Cyclophilin-like domain-containing protein from Sphingomonas oleivorans: what makes a minibinder better against it?

The target is the cyclophilin-like domain-containing protein from Sphingomonas oleivorans, possibly one domain of a longer chain.

Target sequence: MTMNIIVDGTPVKAVLEDNPTSRDFVALLPMTVQFEDFAGREKISHLAPRRLSTEGRTTDYAANVWDITYYVPWGNIAIFYKGYEPSRDLIKMGRIVSGQQALMRSGSFSARIERAD

Starting binder sequence: MSREELLELAKRVHREVNEVAEEAVELPENEQISEDLLDLRAVMDEFVMAREKVKETGEGMEELEKLIEIAKKLAEKLQERIEQEREAEEEEAQ

Co-folded model of the target and the binder:
């Protein structure tokens, strides 16, 4: 599964895992979301009140730079631009494969997310 | 307290906060709990930044200590409100 995150017309390409969490997310597409920075490490978008499946949750996943994840306790998408230590709170959904510099802007910004298959 | 001990304490407190937050978001929608979650989220943004600064530079240990205390108090407040909400729901079901 592939998708595009479009920031001011610039596509950021992503490849998604085939798991229950990613399938739930793809079922919401297309959608427009707001991204904001969290702690100088990640770009997050809140999905509340929508919840994704947590069936694939583990205890030791460590997010790599440009992984796309679901942060279970707070119900948000998180795209990491710095590494993260092992955590039981993250489920990997996929990763950015190109165009990631479009996400490195200050402040909050809008993005369109679409399937690209 | 040593840098390493402080970072381990921060890690434990972060885990405790996340457990309370997860419990809170599973409850039926509640305005007071939502407000408490927003307060806690704002503190956790600063908490994580302070923790990473201590980890990377060794600076800011006093600030991290203060944020640990604030996070614990806010998590305790949220836990108490969750308990109150659950008791109210049980009374309605009787």
């Amino acid at each position: 599964m592939t998708m595009n995150i479009i920031v001011d017309g610039t596509p950021v390409k992503a490849v998604l895992e085939d798991n229950p969490t990613s399938r739930d997310f793809v079922a919401l597409l297309p959608m427009t979301v707001q991204f904001e920075d969290f702690a100088g490490r990640e770009k997050i978008s809140h999905l509340a009140p929508r919840r994704l499946s947590t069936e694939g949750r583990t205890t030791d996943y460590a997010a790599n730079v440009w992984d796309i994840t679901y942060y279970v306790p707070w119900g948000n998408i998180a795209i990491f631009y710095k590494g993260y230590e092992p955590s039981r709170d993250l489920i990997k959904m996929g990763r950015i494969v190109s165009g990631q510099q479009a996400l490195m802007r200050s402040g909050s910004f809008s993005a369109r997310i679409e399937r690209a298959d | 307290m040593s840098r390493e001990e402080l970072l381990e304490l921060a890690k434990r407190v972060h885990r405790e906060v996340n457990e309370v937050a997860e419990e809170a978001v599973e409850l039926p929608e509640n305005e007071q709990i939502s407000e408490d979650l927003l307060d806690l989220r704002a503190v956790m943004d600063e908490f994580v930044m302070a923790r990473e600064k201590v980890k990377e530079t060794g600076e800011g240990m006093e600030e991290l200590e203060k944020l640990i205390e604030i996070a614990k108090k806010l998590a305790e407040k949220l836990q108490e409100r969750i308990e109150q909400e659950r008791e109210a729901e049980e009374e309605e079901a009787q």

All structures and binding outcomes here are computed, not measured in a lab.

The first step is E to A at position 22 of the binder, on its first helix. In the starting pose E22 forms a salt bridge with the target's R57 and lies against P73, though it also sits near D89, which is negative too. Predicted binding is sharply reduced, so the starting design remains the running best. The model no longer settles on a reliable placement, so there are no new contacts to read. Alanine probably offers too little side chain to cover P73, and it cannot pair with R57.

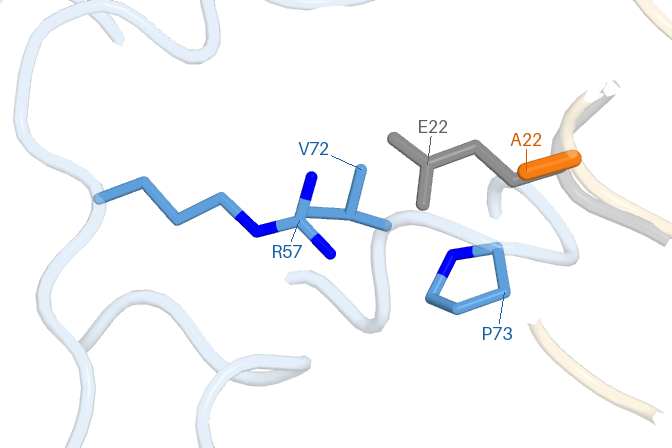
E22A laid onto the earlier design's pose, with the old side chain in gray, the new one in orange and the target's R57, V72 and P73 in blue. Here and below, any dashes link polar atoms that lie close in one sampled model; the discussion ignores those that don't recur across predictions.

Next comes R to W at position 41, on the binder's second helix. The binder's R41 forms a salt bridge with the target's E36, hydrogen-bonds to H46, and rests on H46 and W74. Computed binding is essentially unchanged, and the substitution is not carried forward. W41 gives up the salt bridge and the hydrogen bond but lies against F38, I44, H46 and W74. A likely reading is that broad aromatic contact makes up for the lost polar contacts.

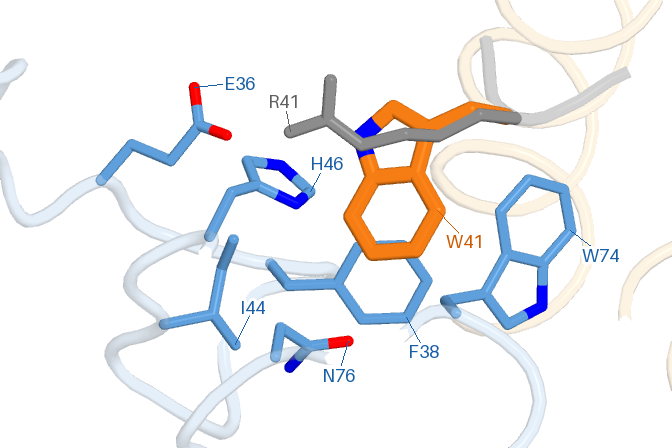
R41W in close-up, with the target's E36, F38, I44, H46, W74 and N76.

The third step is R to S at position 51, further along the second helix. The binder's R51 has only marginal contact with the target's E85. The variant is predicted to bind more weakly, a plain loss, and the running best stays put. Its pose is not reliable enough to give new contacts, and the slight contact seen before does not explain the drop.

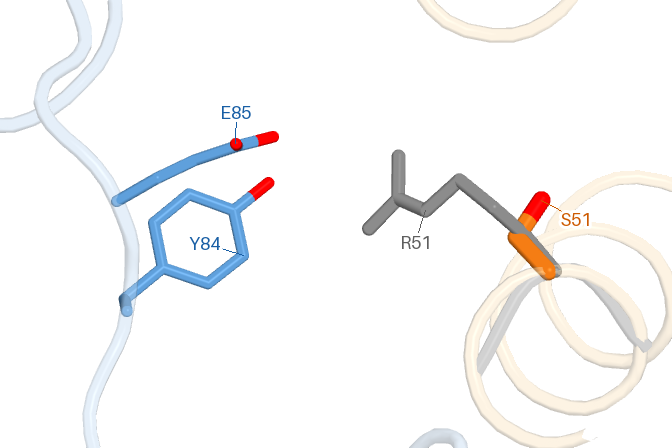
R51S laid onto the earlier design's pose, with the target's Y84 and E85.

Step four is A to E at position 21, on the first helix, where the small alanine sits directly against the target's W74. Computed binding goes down sharply, and the substitution is dropped. No dependable pose comes back. The likely problem is a longer, charged side chain placed where a small nonpolar one had met an aromatic ring.

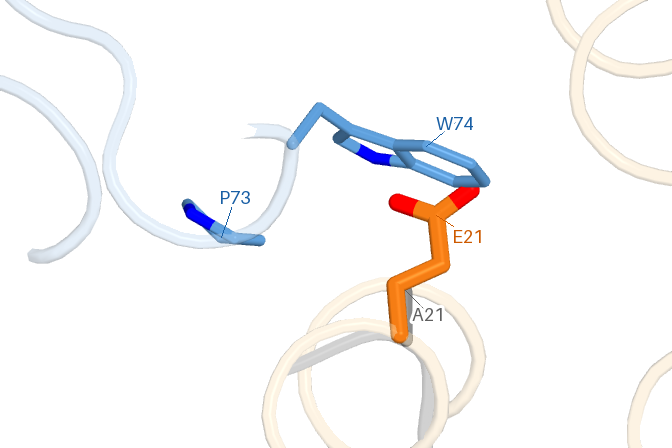
A21E laid onto the earlier design's pose, with the target's P73 and W74.

The fifth step pairs two substitutions: N to Y at position 18 on the first helix, and M to N at position 49 on the second. N18 hydrogen-bonds to the target's Y71, W74 and D89 and lies against P73, while M49 covers A39. Together they leave predicted binding far weaker, and neither is kept. The model gives no trustworthy placement for the pair. Tyrosine is much bulkier than asparagine, and asparagine is more polar than methionine, so either change could be at fault; nothing here separates them.

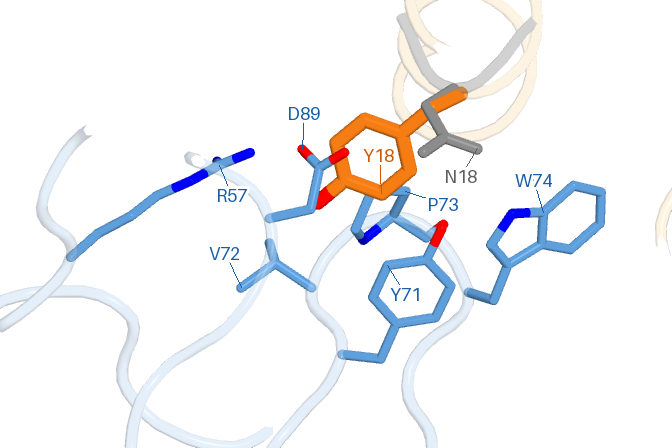
N18Y laid onto the earlier design's pose, with the target's R57, Y71, V72, P73, W74 and D89.

Step six returns to position 21 with A to I, again replacing the alanine that rests on W74. This variant, too, is predicted to bind much more weakly, and the running best is unchanged. Once more the pose is unreliable. Isoleucine is nonpolar, so charge cannot be the whole problem at this position; added size is the simpler inference for both variants.

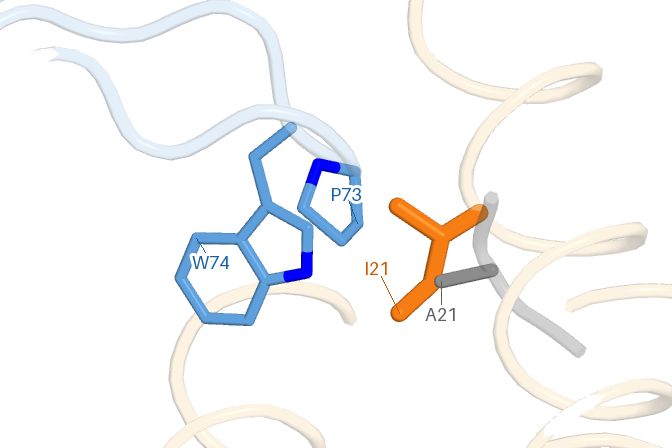
A21I in close-up, with the target's P73 and W74.

Step seven is E to D at position 22, where the glutamate pairs with the target's R57 and lies over P73, with D89 nearby. Predicted binding is again greatly reduced, and the substitution is not carried forward. There is no reliable pose to compare. Aspartate keeps the negative charge on a shorter side chain, so charge alone does not seem to be enough here.

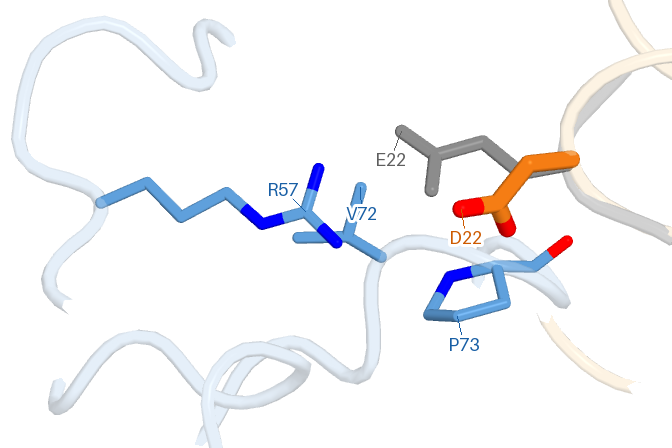
E22D laid onto the earlier design's pose, with the target's R57, V72 and P73.

Step eight is N to D at position 18, the residue that hydrogen-bonds to Y71, W74 and D89 and touches P73. Computed binding goes up by a large margin, and D18 joins the running best. D18 keeps the hydrogen bonds to Y71 and W74 and lies against both Y71 and P73. It loses the bond to D89 and now sits near that residue with the same charge, which should be unfavorable. The listed contacts therefore don't explain the size of the gain.

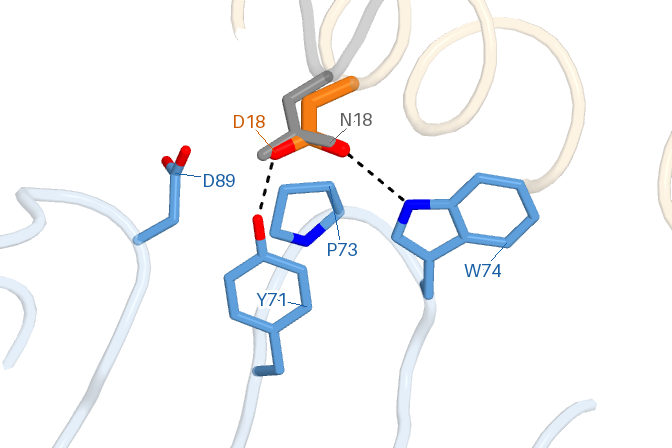
N18D in close-up, with the target's Y71, P73, W74 and D89.

The ninth step combines L to F at position 37 and V to A at position 48, both on the second helix. L37 lies against the target's W74, and V48 against F38 and A39. The pair is predicted to bind far more weakly, so both are discarded. F37 still meets W74 and A48 still meets F38 and A39, but two contacts vanish elsewhere: the hydrogen bond from the binder's D45 to the backbone of A39, and the salt bridge between the binder's E56 and the target's R41. Those losses may contribute, though the two substitutions cannot be told apart.

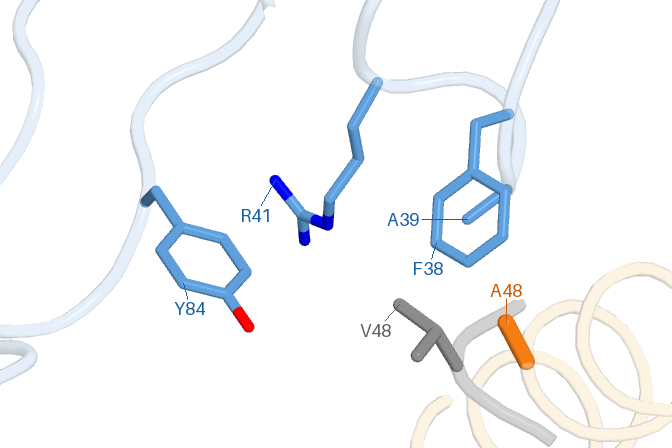
V48A in close-up, with the target's F38, A39, R41 and Y84.

Step ten is E to Q at position 22, with the glutamate still paired to R57 and resting on P73. Predicted binding is about the same, and E22 stays. Q22 loses the salt bridge but keeps its place against P73. Glutamine is close to glutamate in size, so the inference is that the charge matters little here once D18 is present.

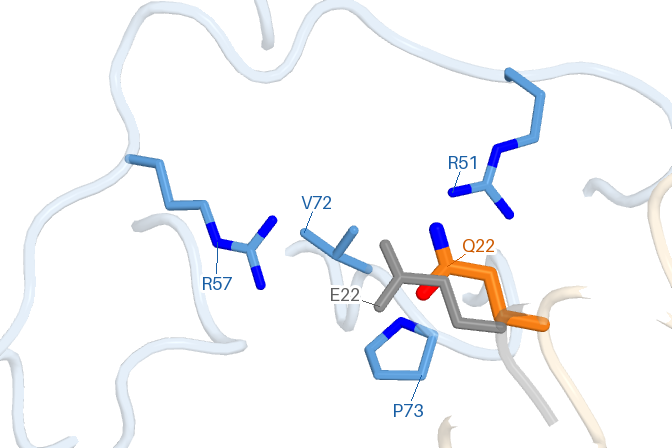
E22Q in close-up, with the target's R51, R57, V72 and P73.

Step eleven is P to V at position 28, in the loop after the first helix, where the proline has no lasting contact with the target. Predicted binding is improved, and V28 enters the running best. The valine now lies against the target's P49. Nearby, the backbone of the binder's E22 hydrogen-bonds to the target's R51, and V25 reaches A48 and W74. A new nonpolar contact at P49, with these shifts around it, probably accounts for the gain.

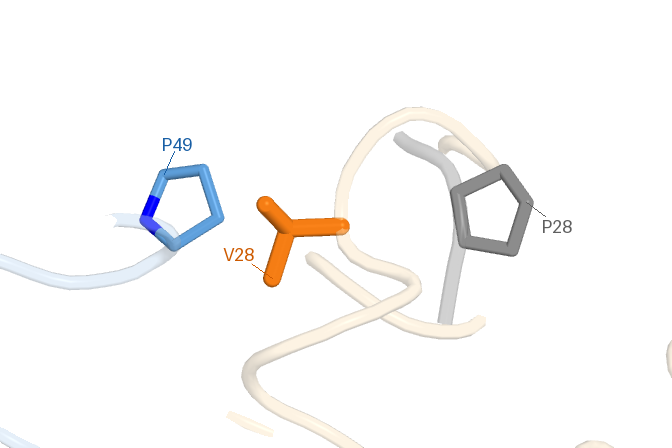
P28V, with the old binder laid onto the new pose and the target's P49 shown.

Step twelve makes two substitutions: D to S at position 45 on the second helix, and I to A at position 82 on the third. The side chain of D45 hydrogen-bonds to the backbone of A39, and the residue lies against F38; I82 does not touch the target. The double variant is predicted to bind more tightly, and both changes are carried forward. S45 keeps both of D45's contacts, while the binder's R41 and M44 now also meet F38. The binder's E52 no longer rests on the target's R41. Fuller cover of F38 may help, but the credit cannot be divided between the two.

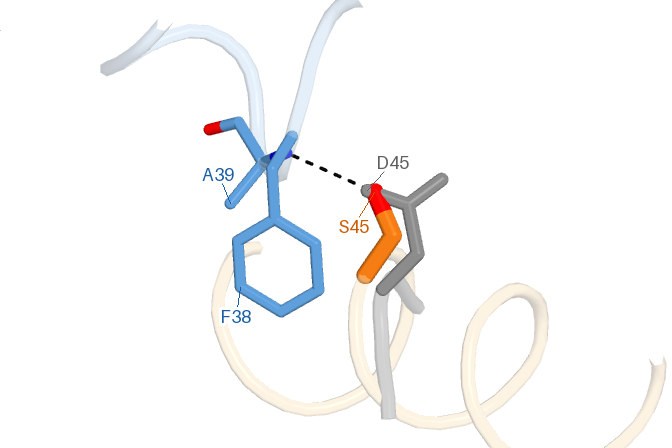
D45S in close-up, with the target's F38 and A39.

Step thirteen is V to L at position 48, where the valine covers F38 and A39. Computed binding barely moves, and valine is retained. L48 touches the same two residues, so the slightly larger nonpolar side chain appears to do the same job.

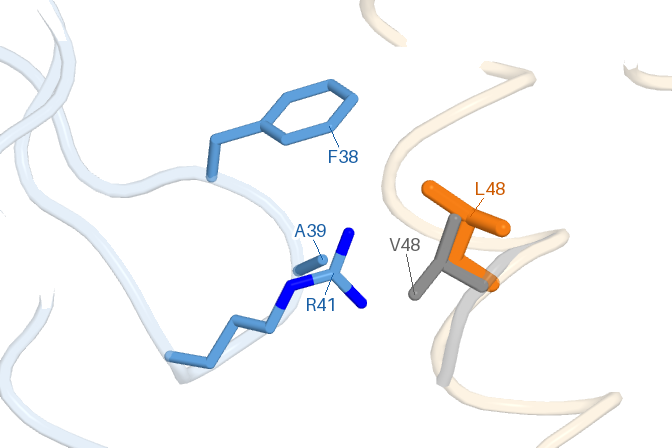
V48L in close-up, with the target's F38, A39 and R41.

Step fourteen combines H to K at position 14 on the first helix with E to D at position 52 on the second. H14 only grazes Y71 and Y84, and E52 sits near the target's E85, a pairing of like charges. Predicted binding is unchanged, and neither is kept. K14 gains a hydrogen bond to Y71 and D52 a salt bridge with the target's R41, but the binder's R41 loses its contact with F38. That loss may offset the new polar contacts.

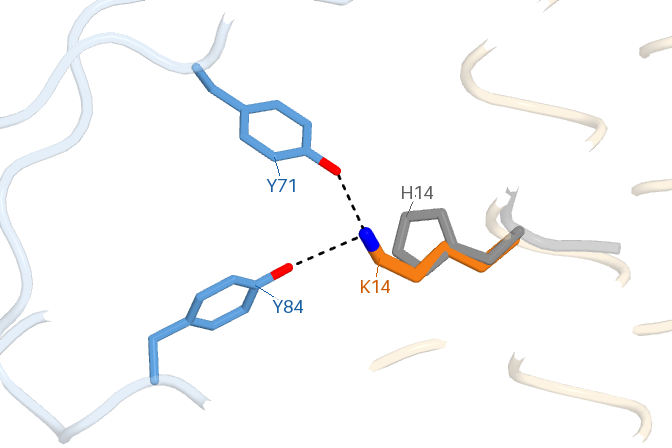
H14K in close-up, with the target's Y71 and Y84.

Step fifteen joins E to I at position 22 with K to D at position 55 on the second helix. By now E22 lies on P73 and its backbone hydrogen-bonds to R51 and to the backbone of P73; K55 forms a salt bridge with E85. The pair leaves computed binding about level, and the running best stands. I22 keeps the contact with P73 and the backbone bond to R51, but loses the backbone bond to P73. D55 has no lasting contact. The kept contacts at position 22 may be what holds binding steady.

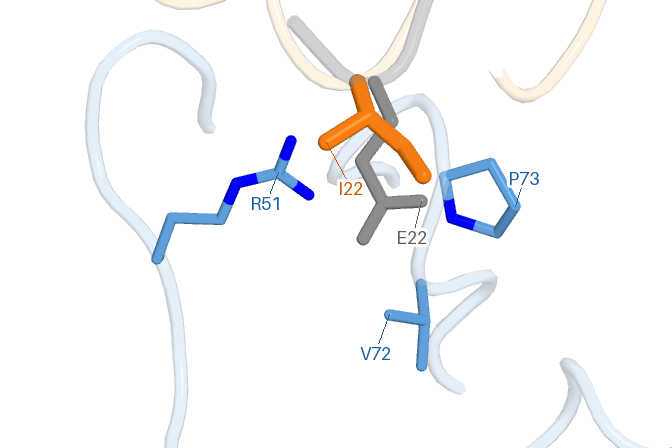
E22I in close-up, with the target's R51, V72 and P73.

Step sixteen pairs E to N at position 22 with R to H at position 51. E22 has the same contacts as in the previous step, and the binder's R51 only brushes Y84 and E85. Predicted binding shows no real change, and neither substitution is adopted. N22 keeps every contact of E22 and adds a side-chain hydrogen bond to the target's R51, while H51 loses touch with the target. The extra bond brings no visible benefit, and the contacts don't say why.

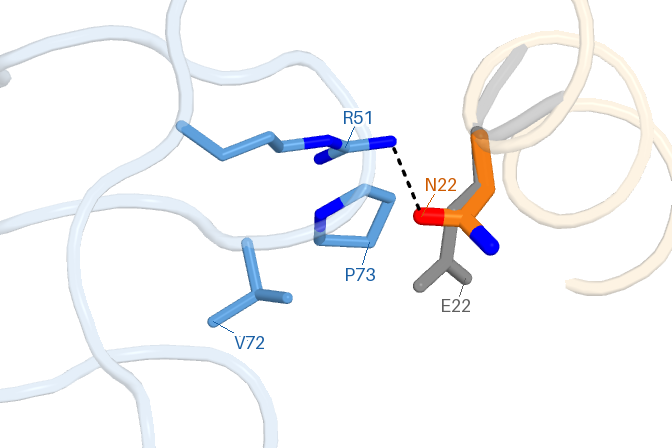
E22N in close-up, with the target's R51, V72 and P73.

The overall best is the design from step twelve, carrying N18D, P28V, D45S and I82A, and it is predicted to bind far more tightly than the start.

Final binder sequence: MSREELLELAKRVHREVDEVAEEAVELVENEQISEDLLDLRAVMSEFVMAREKVKETGEGMEELEKLIEIAKKLAEKLQERAEQEREAEEEEAQ

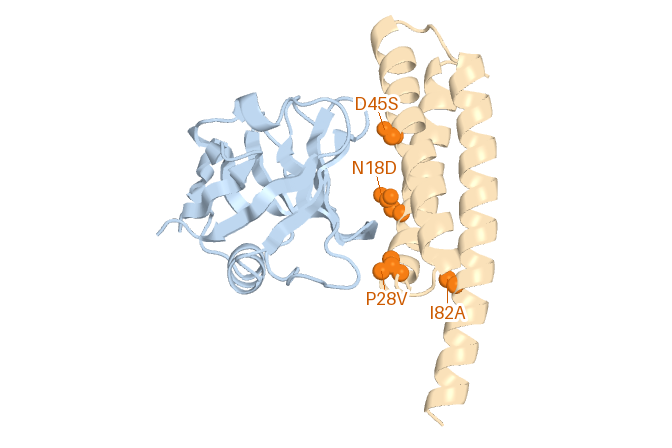
The whole final complex, with the target in pale blue, the binder in pale orange and the side chains that differ from the start as orange spheres.

What the predictions favor is a binder whose first two helices cover W74, P73, F38 and A39 of the target. Position 21 should stay small, since both E and I there are predicted to cost a great deal against W74. Position 18 favors a compact, acidic side chain that hydrogen-bonds to Y71 and W74; the bulky Y fared badly, though alongside M49N. Position 28 favors a nonpolar side chain that can reach P49.

On the second helix, L37 and L40 give W74 nonpolar cover, and position 48 accepts V or L against F38 and A39. Avoid combining L37F with V48A, though which one does the harm is unknown. Position 45 suits a small polar residue that holds the backbone of A39, with the doubt that S45 arrived together with I82A. Position 41 accepts either R, which pairs with E36, or W, which spreads over the aromatic and nonpolar surface.

Position 22 depends on its surroundings. A and D were harmful in the starting design, while Q, and later I and N in paired changes, were tolerated once D18 was in place. Contact with P73 seems worth keeping there; a negative charge seems optional. At position 51, S is predicted to hurt, while H was neutral in a pair, so R is the cautious choice. Finally, an added polar contact is no guarantee of a gain: the new ones at positions 14, 52 and 22 brought no predicted improvement.